# Fitting an antibody to a TfoX/Sxy family protein

How does an antibody grip a surface where glutamates sit beside hydrophobic side chains? Burying nonpolar groups pays, but stripping water from a charge is costly unless a partner replaces it. This site on a TfoX/Sxy family protein poses that problem across helices and neighbouring loops.

Target: MGDLVKLPNIGKKIEEQLEQVGVETPAELAKLGSRKVFERIMTIDETSCINKLYALEGAILGMRWHDLPENEKMALKEYYLSLK

Starting antibody Fv: VH: QVQLQESGPGLVKPSETLSLTCTVSGGSVSEGGYHWGWIRQPPGKGLEWIGSILFSGRTFYNPSLKSRVTISVDTSKNQFSLKMNSMTAADTAVYYCARARMVLGERGGGRAQIPIDYWGQGTLVTVSS VL: QSALTQPPSVSGAPGQRVAISCTGSSANIESGNGAHWYQQLPRTAPKLLIYGNNKRPSGVPDRFSGSQSGTSASLVITGLQPEDEADYFCQSFDYNLLAFVFGTGTKVTVL

The predicted pose of the binder on its target:
Amino acid sequence: MGDLVKLPNIGKKIEEQLEQVGVETPAELAKLGSRKVFERIMTIDETSCINKLYALEGAILGMRWHDLPENEKMALKEYYLSLK
Amino acid sequence: QVQLQESGPGLVKPSETLSLTCTVSGGSVSEGGYHWGWIRQPPGKGLEWIGSILFSGRTFYNPSLKSRVTISVDTSKNQFSLKMNSMTAADTAVYYCARARMVLGERGGGRAQIPIDYWGQGTLVTVSS
Amino acid sequence: QSALTQPPSVSGAPGQRVAISCTGSSANIESGNGAHWYQQLPRTAPKLLIYGNNKRPSGVPDRFSGSQSGTSASLVITGLQPEDEADYFCQSFDYNLLAFVFGTGTKVTVL
Repeated sequence: MGDLVKLPNIGKKIEEQLEQVGVETPAELAKLGSRKVFERIMTIDETSCINKLYALEGAILGMRWHDLPENEKMALKEYYLSLK
Repeated sequence: QVQLQESGPGLVKPSETLSLTCTVSGGSVSEGGYHWGWIRQPPGKGLEWIGSILFSGRTFYNPSLKSRVTISVDTSKNQFSLKMNSMTAADTAVYYCARARMVLGERGGGRAQIPIDYWGQGTLVTVSS
Repeated sequence: QSALTQPPSVSGAPGQRVAISCTGSSANIESGNGAHWYQQLPRTAPKLLIYGNNKRPSGVPDRFSGSQSGTSASLVITGLQPEDEADYFCQSFDYNLLAFVFGTGTKVTVL
């Protein structure tokens, strides 16, 4: 059983993508941060959207992504839109 | 079989912008699972990746070139393109367009691979006053 | 400059074995896409020879093989033939740079 699926917002598909880009543990995910990990996943998944970035951040913070503070969501959205 | 063909000028003046286009046949730039990329090779030297674009429009650039490179895709013409600003003599090279395939999730491996499986013939671009 | 390191040249007689090293980092060969190898005959575009460290595309003879250990990869040519005289480049994807990175290239000479 992978430790990543025990995190909030992380199902089997996201766990698989994390492993595909060399992120195998919750500690590695937290150390890299949601933004860098999302960028890695974008190199192999052209369908990646803002909700995945929210899911990764929530997983790091230990909360459902719907519950992220609004200022954090706004910062992540601004970052996401800057990625063309 | 997929074929890639570069087109554009062979001669560019210093400080001007290089524009190259890659026409794809036998396949589609709209097909997911690929990077559509540009690579260059100065005469007698090695290969340097310039950047790539996904079907979605997402781009990835060589950090050393990022400030002067733009890659775009035109799905209606089945083409992708390179613009490189502020050309100098050091930019003289053969320019290749290429396709890299996302090889995902092989059993037992787990890691993604992105090999370049098709290359264009290459086009020499000389920067000369 | 993030390039993978290869020896500038290797040589062997027909029938012999040659090996080409490719040294990178934990951000590319070790943790990323591994290593891929390209053969470039004179005045031609490169051609994919090995991908994912050790996999051969259809049409590549089995005398070409590859491996990876840690931050290094190796291409081996057994039964060296005159037509193998070419430049060989390794390539990986670097997750810190979000970039394809190439090796410095190795010229194989058949004696």

Antibody residues are marked HC (heavy chain) or LC (light chain); unmarked residues belong to the target. Numbering is sequential along each chain. Every structure and binding effect here is computed, not measured. Each candidate is built on, and compared with, the running best, initially the starting design.

## 1. HC positions 35 and 114

Q: HC His35 hydrogen-bonds to the Thr43 backbone, and HC Ile114 grazes Thr43 and Ile44. What do HC His35Tyr and HC Ile114Met do?

A: Computed binding drops sharply, and the model cannot place the antibody reliably. Tyrosine may be too long to preserve histidine's hydrogen bond, though either substitution could be responsible.

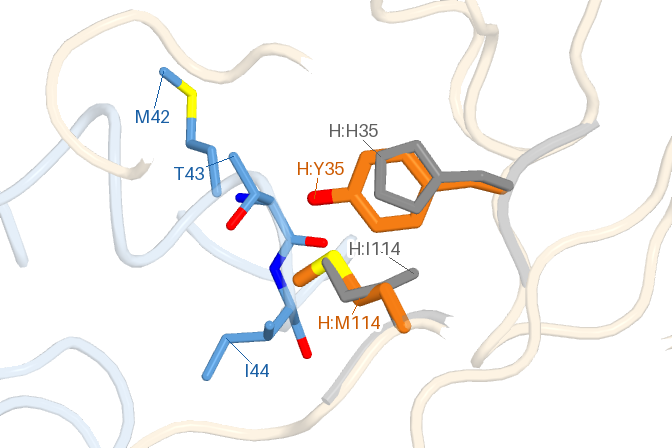
HC His35Tyr and Ile114Met overlaid on the earlier pose near Met42, Thr43 and Ile44, with old side chains gray, new ones orange and target residues blue. Dashes in these pictures mark polar contacts in a single prediction; the text follows the consensus of the predictions, so the two can differ.

## 2. HC position 111 and LC position 95

Q: HC Arg111 lies against Gly22 and forms a salt bridge with Glu24, while LC Tyr95 contacts Val21 and Arg40. How do HC Arg111Thr and LC Tyr95Thr fare?

A: The candidate is far inferior by the score, with no dependable binding geometry. Short threonines probably replace neither the arginine's charge nor the ring's broad surface.

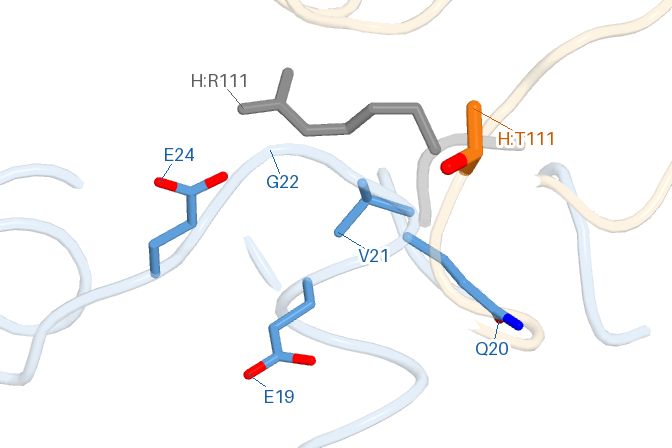
HC Arg111Thr overlaid on the earlier pose near Gly22 and Glu24.

## 3. HC position 56 and LC position 96

Q: HC Ser56 brushes Glu46, and LC Asn96 brushes Arg40. What follows from HC Ser56Asp with LC Asn96Ala?

A: The modelled interface deteriorates badly, and its arrangement becomes uncertain. Repulsion between the aspartate and Glu46 is plausible, but losing the asparagine's amide could also matter.

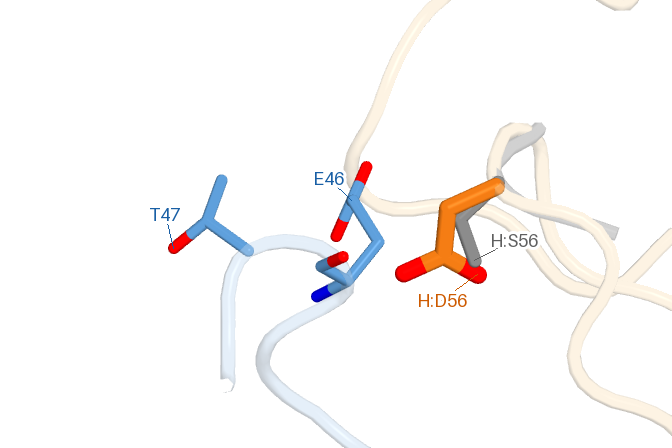
HC Ser56Asp overlaid on the earlier pose beside Glu46 and Thr47.

## 4. HC position 112

Q: HC Ala112 nestles against Gln20 and Ile44, with a backbone-to-backbone hydrogen bond to Gln20. What happens with HC Ala112His?

A: By the model, this candidate is much less likely to bind, and no trustworthy pose emerges. A ring probably cannot fit where the two backbones approach so closely.

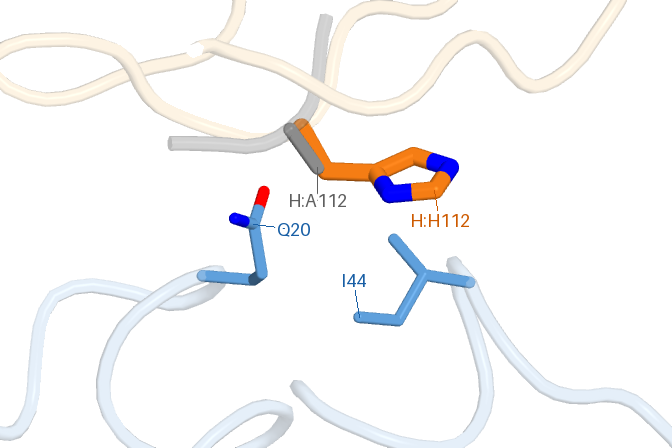
HC Ala112His with Gln20 and Ile44.

## 5. LC positions 93 and 96

Q: LC Phe93 rests on Thr43, and LC Asn96 lightly touches Arg40. How do LC Phe93Thr and LC Asn96Trp compare?

A: The modelled interaction gets much weaker, leaving the docking unresolved. Removing one ring may uncover Thr43 while adding another crowds Arg40; the effects cannot be separated.

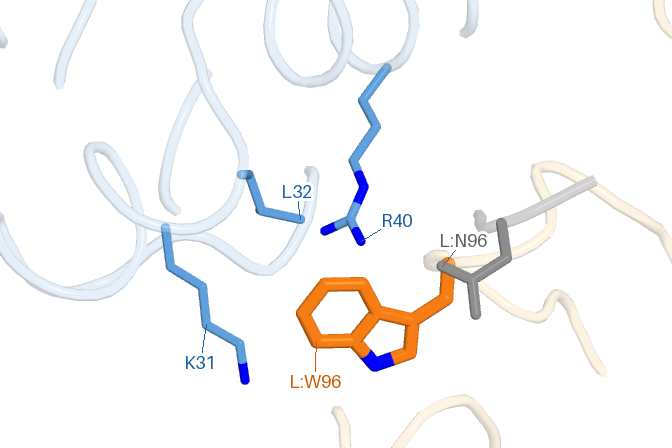
LC Asn96Trp with Lys31, Leu32 and Arg40.

## 6. HC position 111 and LC position 96

Q: With HC Arg111 contacting Gly22 and Glu24, and LC Asn96 skimming Arg40, what do HC Arg111Gln and LC Asn96Arg bring?

A: Computed binding goes down steeply, without a credible pose. Glutamine cannot form the Glu24 salt bridge, and the new arginine may repel Arg40.

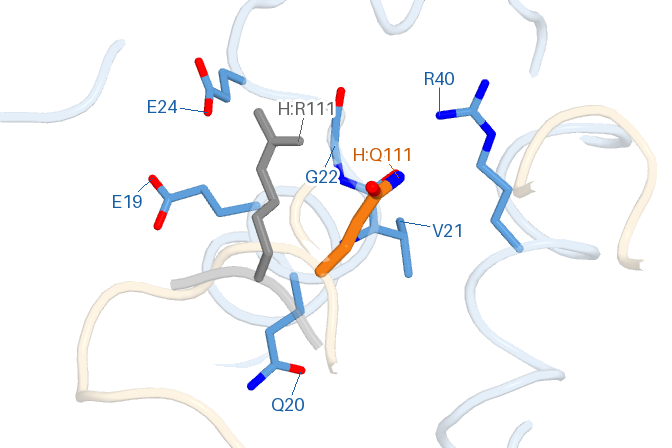
HC Arg111Gln overlaid on the earlier pose near Gly22, Glu24 and Arg40.

## 7. HC position 114

Q: HC Ile114 makes only glancing contact with Thr43 and Ile44. What is the effect of HC Ile114Asn alone?

A: The result is far inferior by the score. Asparagine makes no persistent target contact. Losing such light contacts hardly explains the size of the drop, so isoleucine may also support the antibody's own loop.

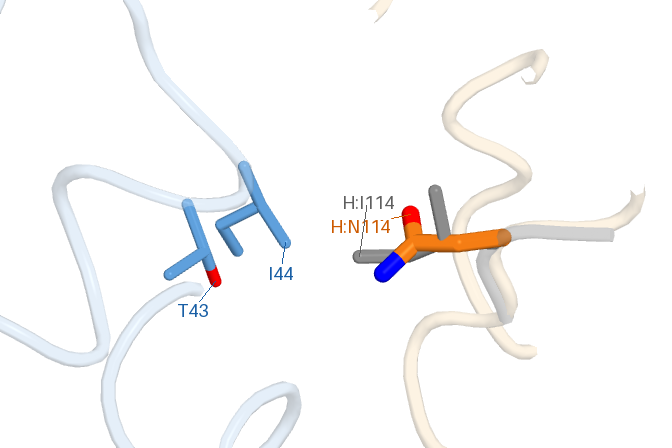
HC Ile114Asn with Thr43 and Ile44.

## 8. HC position 32 and LC position 98

Q: HC Gly32 just reaches Glu46, and LC Leu98 leans on Glu39. What comes of HC Gly32Ile with LC Leu98Glu?

A: The modelled interface deteriorates severely, and no placement is convincing. Glutamate would bring like charges together at Glu39, while isoleucine may restrict a backbone that needs glycine's freedom.

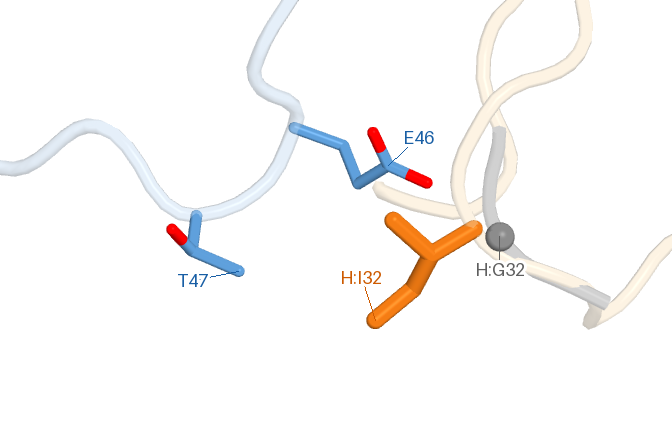
HC Gly32Ile overlaid on the earlier pose near Glu46 and Thr47.

## 9. HC positions 102 and 108

Q: HC Met102 contacts Ile44, whereas HC Gly108 has no lasting target contact. How do HC Met102Val and HC Gly108Arg perform?

A: Computed binding goes up, and this candidate becomes the running best. Valine keeps the Ile44 contact, while arginine meets Met1 and forms a salt bridge with Glu19. The new charge pair is an appealing explanation, though neither substitution is tested alone.

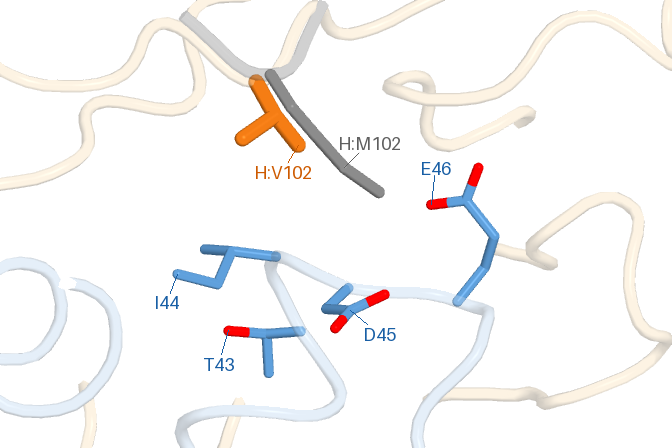
HC Met102Val with Thr43, Ile44, Asp45 and Glu46.

## 10. HC positions 58 and 111

Q: HC Arg58 touches Met42 and Leu83 and hydrogen-bonds to the Leu83 backbone; HC Arg111 contacts Gly22 and Glu24. What about HC Arg58Tyr with HC Arg111Phe?

A: The modelled interaction gets weaker. Tyrosine contacts Met42 and Lys84 and hydrogen-bonds to Tyr80 and the Ser48 backbone, but lets go of Leu83. Phenylalanine keeps Gly22 and loses the Glu24 salt bridge. The new contacts apparently cannot repay those losses.

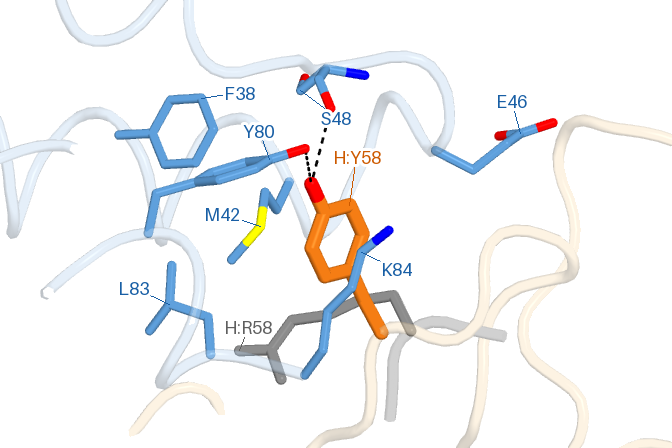
HC Arg58Tyr with Met42, Ser48, Tyr80, Leu83 and Lys84.

## 11. HC position 112

Q: HC Ala112 sits against Gln20 and Ile44, hydrogen-bonding to Gln20 through its backbone. What does HC Ala112Gln do?

A: The candidate is much less likely to bind, by the model, and its orientation is unsettled. Flexible glutamine fares like histidine, suggesting that space is the constraint.

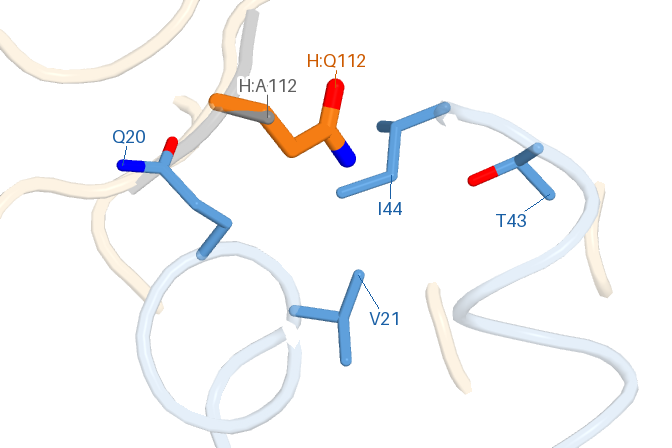
HC Ala112Gln with Gln20, Val21, Thr43 and Ile44.

## 12. HC position 114

Q: HC Ile114 still only skims Thr43 and Ile44. How does HC Ile114Tyr fare?

A: Computed binding falls a long way. Tyrosine contacts both residues and hydrogen-bonds to Thr43, and HC Leu104 gains contact with Ile44, but HC Ala112 loses it. Added contacts do not explain the drop; as with asparagine, the loop may miss isoleucine's particular shape.

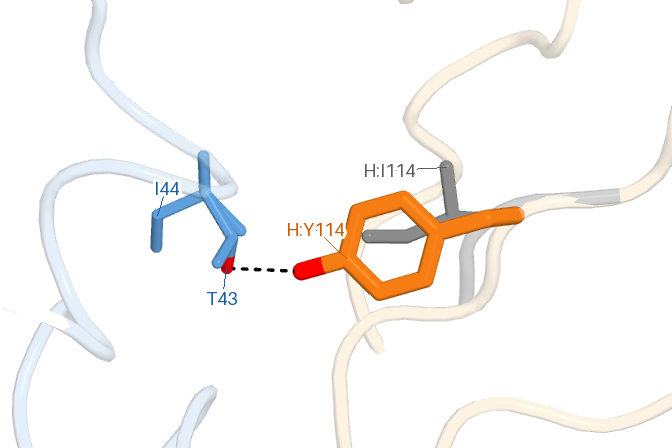
HC Ile114Tyr with Thr43 and Ile44.

## 13. HC position 104

Q: In the running best, HC Leu104 lies against Gln20. What changes with HC Leu104Lys?

A: The modelled interface improves, making this the running best. Lysine reaches Glu16 and forms a salt bridge. Elsewhere, HC His35 settles against Thr43, and LC Tyr95 gains Ile44 and a backbone hydrogen bond to Arg40, while HC Arg108 leaves Met1. Lysine's carbon chain and charged tip plausibly suit this partly nonpolar, partly acidic surface.

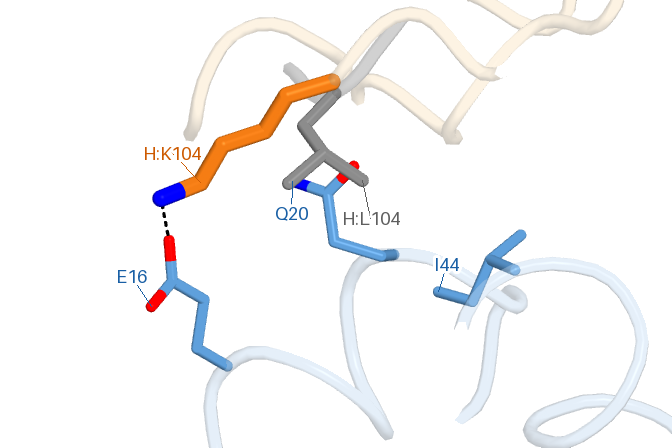
HC Leu104Lys with Glu16, Gln20 and Ile44.

## 14. HC position 104 and LC position 98

Q: HC Lys104 pairs with Glu16, and LC Leu98 contacts Glu39 and Arg40. What results from HC Lys104Arg and LC Leu98His?

A: This pair is inferior by the score. Arginine contacts Gln20 instead of Glu16, and histidine keeps Glu39 but trades Arg40 for Thr43. HC His35 loses its snug fit with Thr43, HC Ala112 leaves Ile44, and LC Tyr95 loses its hydrogen bond to Arg40. Either substitution might cause this loosening.

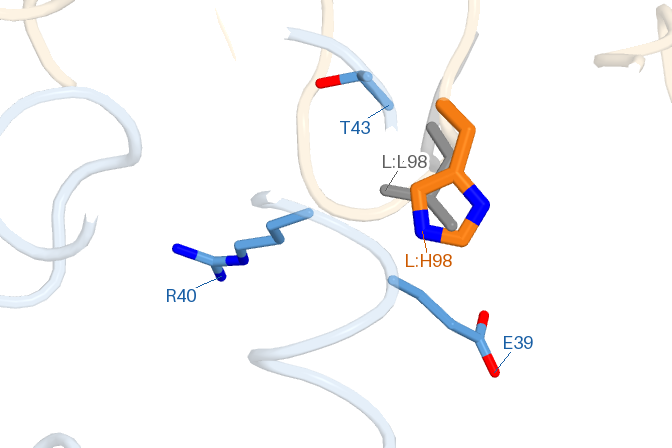
LC Leu98His with Glu39, Arg40 and Thr43.

## 15. HC position 111

Q: HC Arg111 rests on Gly22, with no Glu24 salt bridge in the current model. What does HC Arg111Phe do by itself?

A: The modelled interaction weakens. Phenylalanine keeps the Gly22 contact, but the salt bridge between HC Lys104 and Glu16 disappears. Positive charge here may help position the loop over the acidic patch, consistent with the earlier neutral replacements.

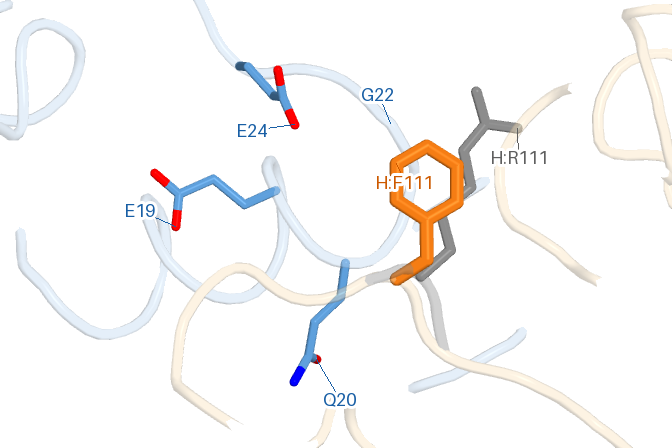
HC Arg111Phe with Glu19, Gln20, Gly22 and Glu24.

## 16. HC positions 55 and 105

Q: HC Phe55 lies against Glu46, and the HC Gly105 backbone hydrogen-bonds to Gln20. How do HC Phe55Ser and HC Gly105Phe turn out?

A: The candidate is superior by the score and becomes the running best. Serine only grazes Glu46, and phenylalanine has no stable target contact, so direct contacts do not explain the gain.

The cause may be a rearranged loop. HC Arg108 gains a salt bridge with Glu15, the HC Gly109 backbone hydrogen-bonds to Glu19, and HC Lys104 meets Gln20. In exchange, HC Lys104 loses its Glu16 salt bridge, and HC Ala112 gives up one of its hydrogen bonds to Gln20.

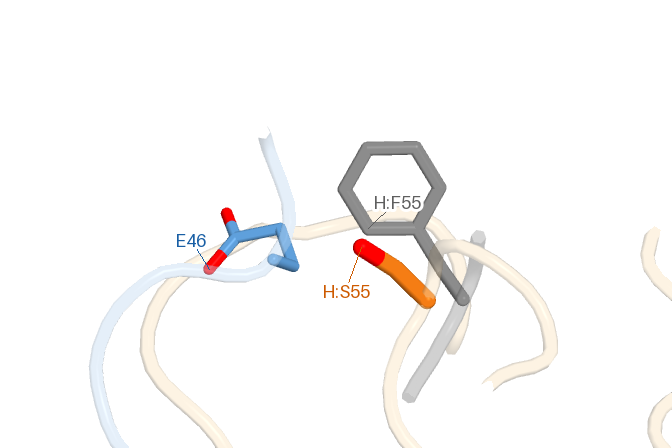
HC Phe55Ser beside Glu46.

## 17. HC position 109

Q: The HC Gly109 backbone hydrogen-bonds to Glu19. What is the effect of HC Gly109Asn?

A: Computed binding is essentially unchanged, so the running best stands. Asparagine holds no consistent target contact, and HC Arg111 gains Gln20 while losing the Glu24 salt bridge it had regained. These exchanges may roughly cancel.

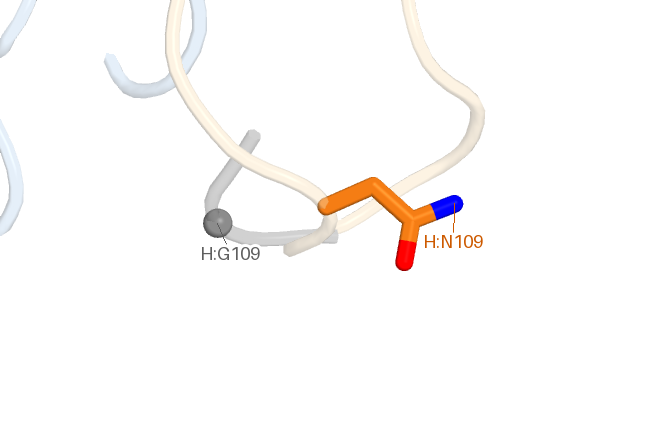
HC Gly109Asn, with the old binder overlaid on the new pose and no target residue near enough to draw.

## What this target wants

The overall best is candidate 16, carrying HC Phe55Ser, Met102Val, Leu104Lys, Gly105Phe and Gly108Arg with an unchanged LC. It is far superior to the start by the score, and its interface is predicted with confidence.

Final design: VH: QVQLQESGPGLVKPSETLSLTCTVSGGSVSEGGYHWGWIRQPPGKGLEWIGSILSSGRTFYNPSLKSRVTISVDTSKNQFSLKMNSMTAADTAVYYCARARVVKFERRGGRAQIPIDYWGQGTLVTVSS VL: QSALTQPPSVSGAPGQRVAISCTGSSANIESGNGAHWYQQLPRTAPKLLIYGNNKRPSGVPDRFSGSQSGTSASLVITGLQPEDEADYFCQSFDYNLLAFVFGTGTKVTVL

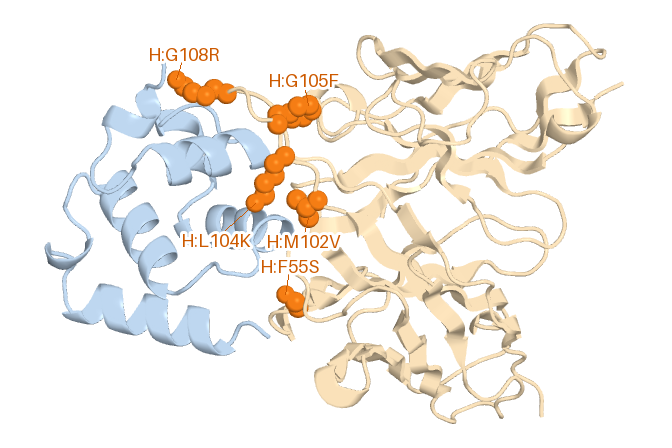
The whole final complex, with the target pale blue, the binder pale orange and side chains that differ from the start as orange spheres.

The predictions favor a close-fitting cover for Met42, Thr43 and Ile44. Aromatic HC Phe60, LC Phe93 and LC Tyr95 supply it alongside compact HC Val102, while LC Leu98 and Asn96 meet the Glu39–Arg40 stretch. Hydrogen bonds run from HC His35 to the Thr43 backbone, from HC Arg58 to Tyr80 and the Leu83 backbone, and from the HC Gly33 backbone to Glu46. Many of these positions change only in pairs or not at all, so their individual worth is uncertain.

They also favor long, positive side chains in the third HC loop. HC Arg108 pairs with Glu15 and Glu19, and HC Arg111 with Glu24. HC Lys104 ends up against Gln20 and Ile44, hydrogen-bonding to the latter's backbone, so its value probably extends beyond any one salt bridge.

The models argue against enlarging HC Ala112, replacing HC Ile114 or neutralizing HC Arg111. More tentatively, they disfavor acidic side chains facing Glu39 or Glu46. Extra contacts seem to help only when the surrounding loops keep their fit.